The starting design was a nanobody modeled against a transcriptional regulator from Acinetobacter, possibly a single domain of that protein.

Target: MQSLKTGEQVKQDFIACGDTIHAWSVRNGFDPSEVYRVINGYNKATKGKGFLIAVALGMKAKPAHNAKNSTIYPNFA

Starting nanobody: QVQLVESGGGLVQAGGSLRLSCAASGSISSINEMGWYRQAPGKERELVAAITSIGSTNYADSVKGRFTISRDNAKNTVYLQMNSLKPEDTAVYYCNFLKIRGGAYTGEAYDYWGKGTPVTVSS

Numbering runs sequentially along each chain rather than by an antibody scheme. The nanobody's CDR3 laid Ile100 against the target's Phe30, Leu52 and Ala56, hydrogen-bonded through its backbone to Asn28, Lys49 and Thr71, and formed a salt bridge from Asp111 to target Lys62. In CDR2, Ile54 rested on the target helix bearing Asp13, Phe14 and Cys17, while Ser56 hydrogen-bonded to Asp13. CDR1 contributed a hydrogen bond from Asn32 to target Asn28.

All structures and effects described here came from comparing computer predictions, and none was measured.

## Step 1: positions 54 and 102

There was reason to expect that Ile54Leu with Gly102Tyr would bind more weakly than the starting design. The variant could not be placed reliably on the target, so neither Ile54's helix contact nor Gly102's backbone bond to target Asn28 could be followed. Either substitution might have been responsible.

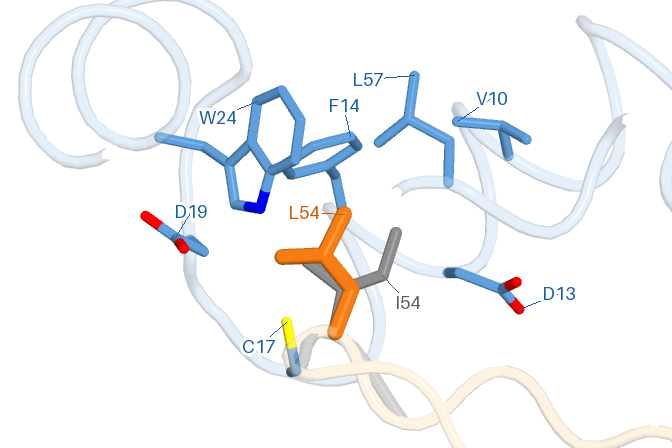
Ile54Leu, laid onto the earlier pose near target Asp13, Phe14 and Cys17, with the old side chain gray, the new one orange and target residues blue. Throughout, dashed lines are the polar contacts of just the one model drawn; the text counts only contacts that most of the models share.

## Step 2: positions 34, 53, 59 and 98

Met34Arg, Ser53Asp, Tyr59Asp and Leu98Trp were modeled together and appeared to enhance binding greatly. In CDR3, Leu98 had rested only on target Lys62, whereas the broad tryptophan ring also covered Leu52, Val55 and Ala56. Asp53 turned a glancing contact with target Trp24 into a hydrogen bond. Position 59 remained marginal, and 34 made no consistent contact. All four were carried forward, their individual contributions unresolved.

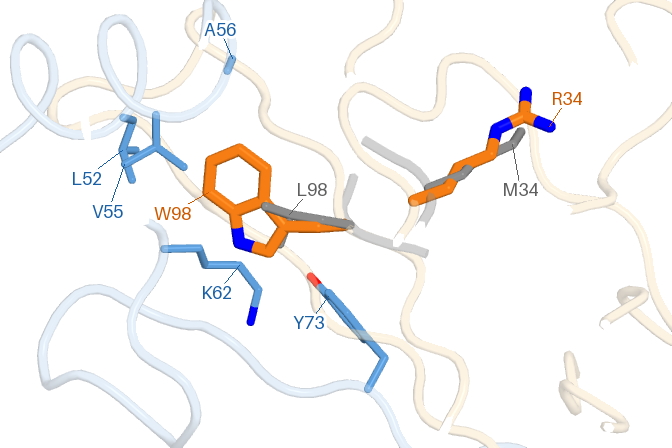
Leu98Trp and Met34Arg, with target Leu52, Val55, Ala56 and Lys62.

## Step 3: positions 104 and 107

The Ala104Ile and Gly107Ala variant was predicted to bind more avidly than the best design so far. Both CDR3 positions had only grazed the target. Now Ile104's backbone bonded to target Lys49, while Ala107 nestled against Phe30 and Lys49 and paired backbones with Tyr73. The binder's Tyr105, Thr106 and Glu108 also gained contacts, suggesting that the loop had settled along the target's C-terminal strand. Both substitutions were kept.

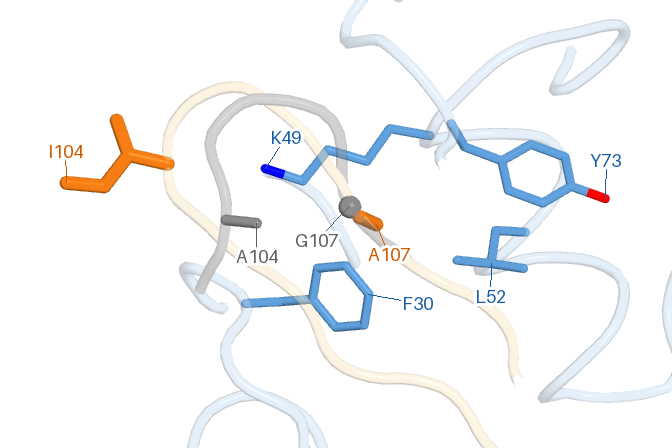
Gly107Ala and Ala104Ile, with target Phe30, Lys49 and Tyr73.

## Step 4: positions 53, 103, 105 and 108

Asp53Glu, Gly103Leu, Tyr105Phe and Glu108Asp severely compromised predicted affinity. Glu53 reached a salt bridge with target Arg27 but approached the like-charged Asp19. Leu103 kept its backbone bond. Asp108 lost hold of target Ser70 and Ile72, and the binder's backbone bonds to Tyr73 and Asn75 disappeared. Loosening along that strand may have outweighed the new salt bridge.

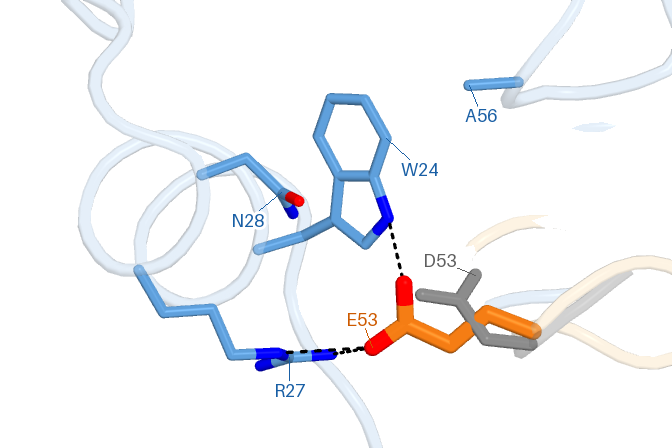
Asp53Glu, with target Trp24, Arg27 and Asn28.

## Step 5: positions 101 and 111

Under Arg101Lys and Asp111Glu, computed affinity moved downward. Position 101 stayed peripheral. Glu111 preserved the salt bridge to target Lys62 but lost the contact with Asn66 and the backbone bond to Asn69, hinting that length mattered here as well as charge.

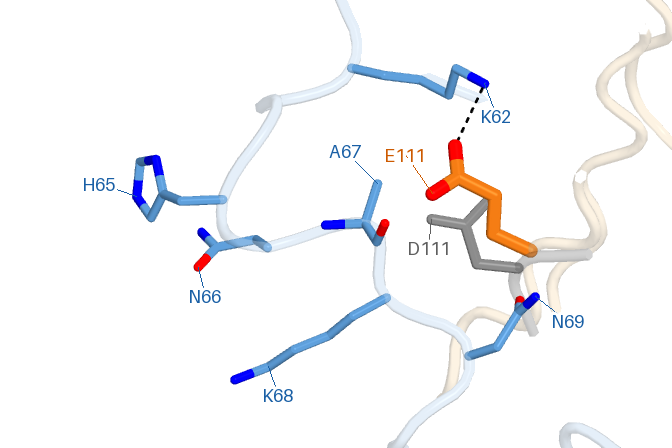
Asp111Glu, with target Lys62, Asn66 and Asn69.

## Step 6: position 102

Gly102Leu was expected to weaken binding. Leucine gained contact with target Gly29 and Phe30 but gave up the backbone hydrogen bond to Asn28. Glycine probably allowed a close approach or backbone shape that a bulky residue could not.

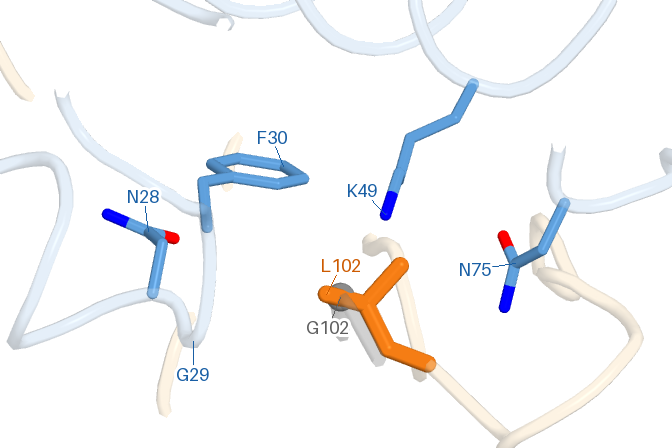
Gly102Leu, with target Asn28, Gly29 and Phe30.

## Step 7: position 32

Asn32Phe appeared in the model to impair binding severely, and no dependable binding arrangement emerged. Phenylalanine could not supply asparagine's side-chain hydrogen bond to target Asn28, and its ring may have crowded the site.

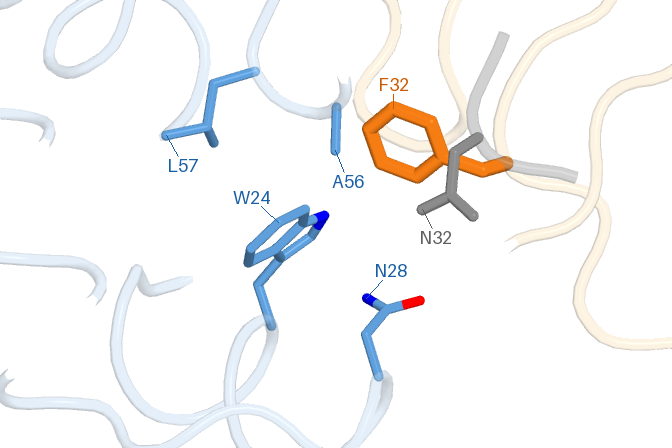
Asn32Phe, with target Trp24, Asn28 and Ala56.

## Step 8: positions 56, 107, 110 and 111

The variant carrying Ser56Ile, Ala107Val, Tyr110Ile and Asp111Pro was predicted to bind far less avidly than the best design so far. Its placement was uncertain. Chemically, it removed the hydroxyl facing target Asp13 and the charge facing Lys62, enlarged Ala107 beside Phe30, and replaced the ring lying on Ser70. No single cause could be separated.

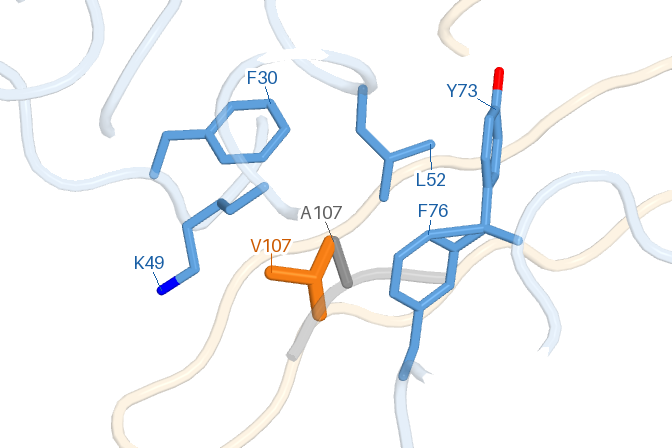
Ala107Val, with target Phe30, Lys49 and Tyr73.

## Step 9: positions 100 and 106

Ile100Val with Thr106Val reduced predicted affinity. The shorter Val100 still met target Phe30 and Leu52 but no longer reached Trp24 or Asn28. Val106 left target Ile72, as did the binder's Glu108. Both changes thinned the interface, and either could have mattered.

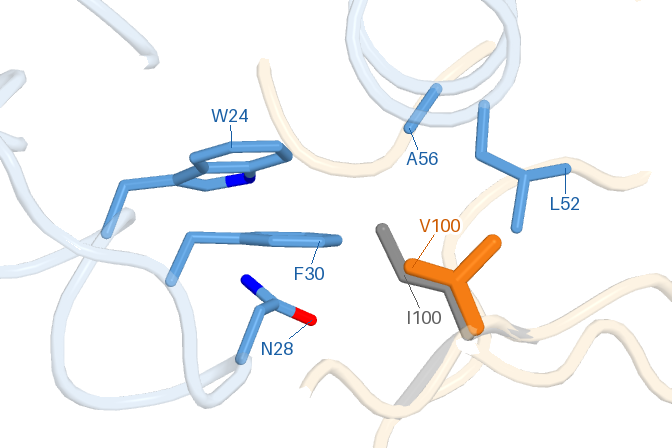
Ile100Val, with target Trp24, Asn28, Phe30 and Leu52.

## Step 10: position 108

Under Glu108Tyr, modeled affinity fell. Glutamate had hydrogen-bonded to target Ser70 and lain along Ile72, whereas tyrosine merely brushed Leu52. The binder's Tyr105 and Thr106 lost contacts too, so Glu108 probably helped seat the loop.

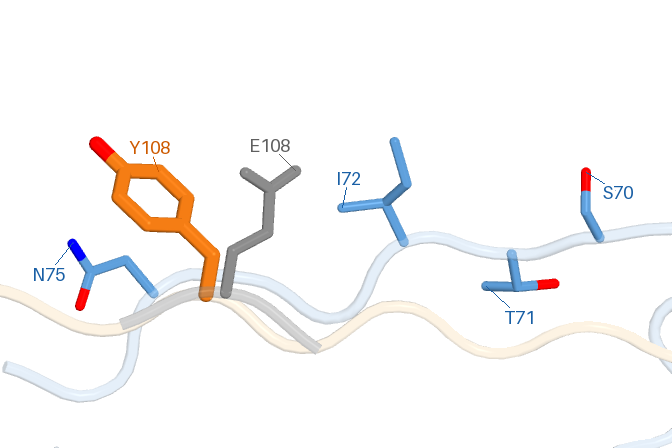
Glu108Tyr, with target Ser70, Thr71 and Ile72.

## Step 11: position 111

There was reason to expect much weaker binding from Asp111Arg. Arginine kept the backbone bond to target Asn69 and reached the backbone of Pro63, but replaced the salt bridge with a positive charge near Lys62. The binder's Glu33 paired with that lysine instead, apparently without compensating.

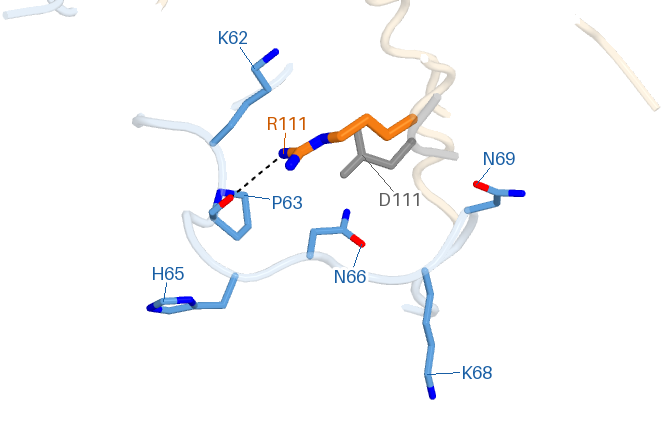
Asp111Arg, with target Lys62, Pro63 and Asn69.

## Step 12: position 33

Glu33Arg, in CDR1, appeared to enhance binding in the model. Glutamate had hardly met target Val55 and Lys62, whereas arginine lay against Lys62 as the binder's Tyr37 withdrew from it. Charge does not explain this result. New hydrogen bonds from the binder's Asn58 and Asp59 to target Gly58 and Ser3, respectively, may have helped. Arg33 was carried forward.

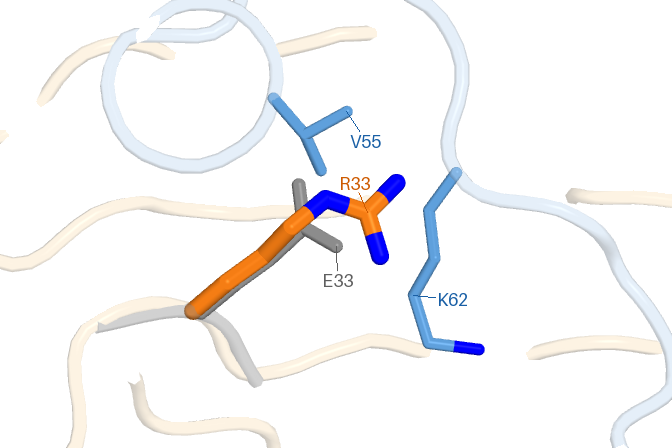
Glu33Arg, with target Val55 and Lys62.

## Step 13: position 98

The Trp98Glu variant was predicted to bind less avidly than the best design so far. Glutamate left target Leu52 and Ala56 and only skimmed Val55 and Lys62, forming no salt bridge. A carboxylate was presumably a poor cover for this largely nonpolar patch.

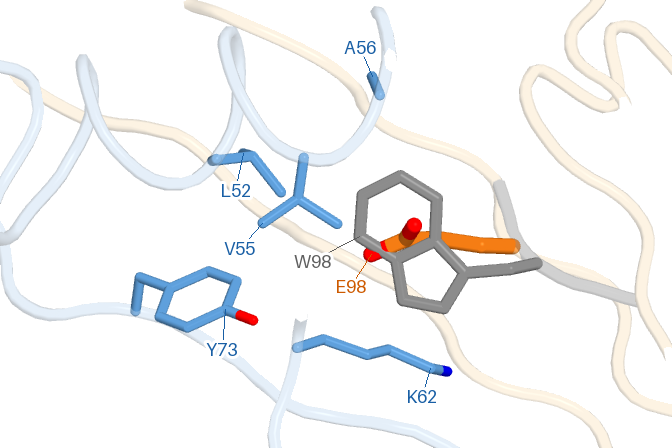
Trp98Glu, with target Leu52, Val55, Ala56 and Lys62.

## Step 14: positions 56, 57, 100 and 102

Ser56Asn, Thr57Val, Ile100Tyr and Gly102Leu sharply lowered computed affinity. Asn56 retained the hydrogen bond to target Asp13, and Val57 stayed marginal. Tyr100 bonded to target Asn28 but abandoned Leu52 and Ala56, while Leu102 again lost its backbone bond. The binder's Ile54 also slipped off Asp13 and Cys17, so the damage may have been distributed.

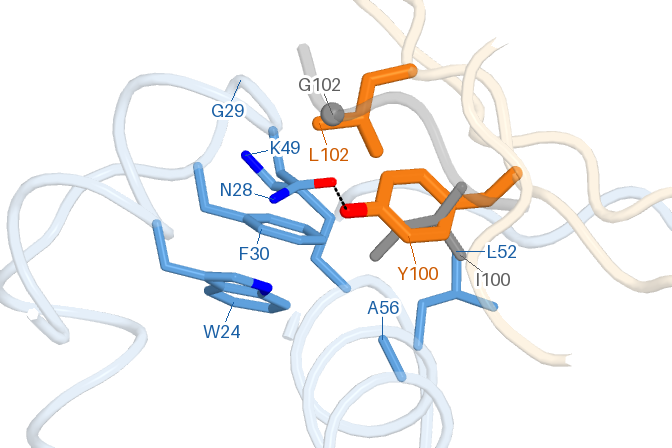
Ile100Tyr and Gly102Leu, with target Asn28, Phe30, Leu52 and Ala56.

## Step 15: position 109

Under Ala109His, predicted affinity barely moved. Histidine kept the contact with target Leu52 but lost the backbone bond to Thr71. The position seemed to tolerate a larger residue without profiting, and alanine stayed.

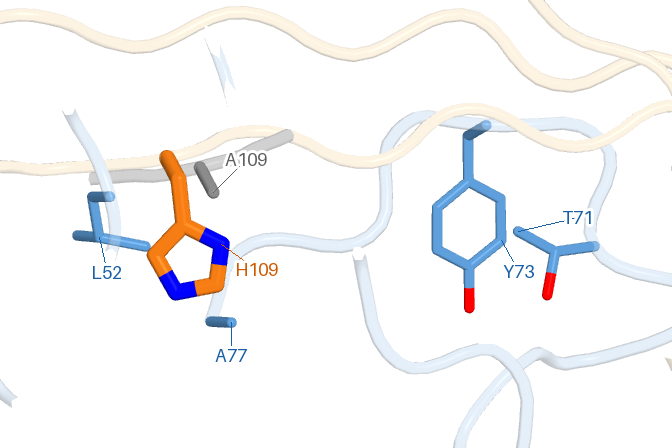
Ala109His, with target Leu52, Thr71 and Tyr73.

## Step 16: position 98

Trp98Leu was expected to make binding far weaker. The restored leucine only grazed target Lys62, contact with Leu52, Val55 and Ala56 vanished, and the nanobody shifted. This isolated reversal suggested that tryptophan supplied much of the gain in step 2, and that hydrophobicity without its breadth was insufficient.

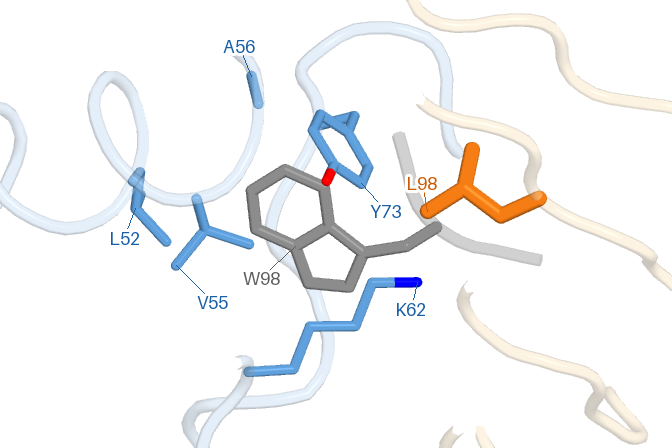
Trp98Leu, with target Leu52, Val55, Ala56 and Lys62.

## Step 17: positions 32, 106, 108 and 109

Asn32Met, Thr106Tyr, Glu108Ala and Ala109Leu, modeled together, appeared to impair binding greatly. Met32 traded the hydrogen bond to target Asn28 for packing there and on Trp24 and Ala56. Tyr106 and Ala108 both left target Ile72, while Leu109 moved onto it from Leu52. The new contacts apparently did not repay those lost.

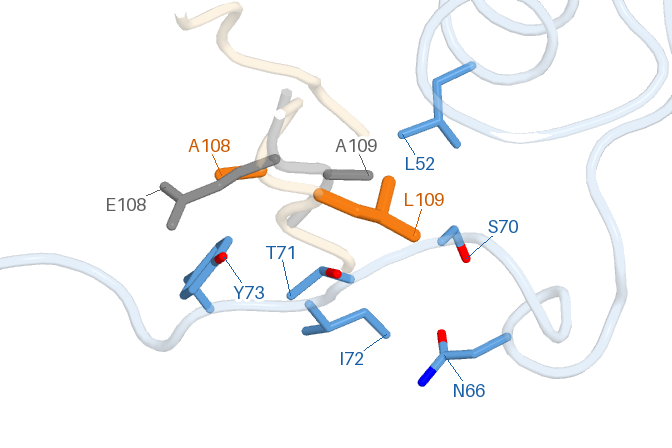
Ala109Leu and Glu108Ala, with target Leu52, Thr71 and Ile72.

## What the target wants

The best design overall came from step 12 and was predicted to bind far better than the start. It carried Glu33Arg, Met34Arg, Ser53Asp, Tyr59Asp, Leu98Trp, Ala104Ile and Gly107Ala.

Final nanobody: QVQLVESGGGLVQAGGSLRLSCAASGSISSINRRGWYRQAPGKERELVAAITDIGSTNDADSVKGRFTISRDNAKNTVYLQMNSLKPEDTAVYYCNFWKIRGGIYTAEAYDYWGKGTPVTVSS

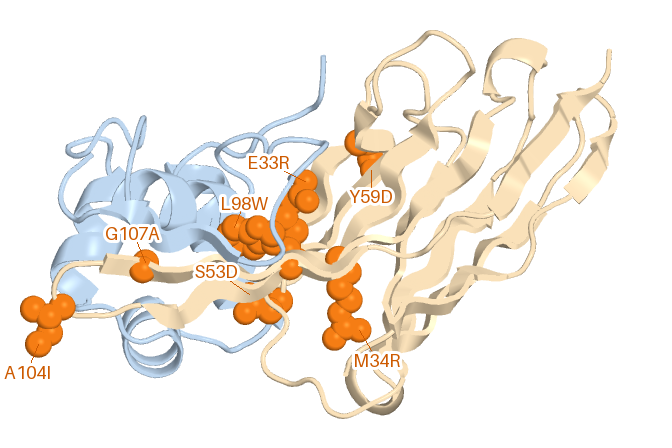
The final complex, with the target pale blue, the binder pale orange and side chains that differ from the start as orange spheres.

The predictions favored a broad aromatic residue at binder position 98, covering target Leu52, Val55, Ala56 and Lys62. Around it, they favored a short acid at 111 for target Lys62, arginine at 33, asparagine at 32 and glycine at 102 for Asn28, and glutamate at 108 beside Ile72.

Evidence from combined substitutions also supported Ile100 against target Phe30 and Leu52, and Ile104, Thr106 and Ala107 in a loop running along the target's strand. The same kind of evidence favored Asp53 facing target Trp24, with Ile54 and Ser56 on the Asp13 helix.

The predictions argued against shrinking or charging position 98, reversing the charge at 111, putting bulk at 32 or 102, and replacing Glu108 with residues that let CDR3 lift away from the strand.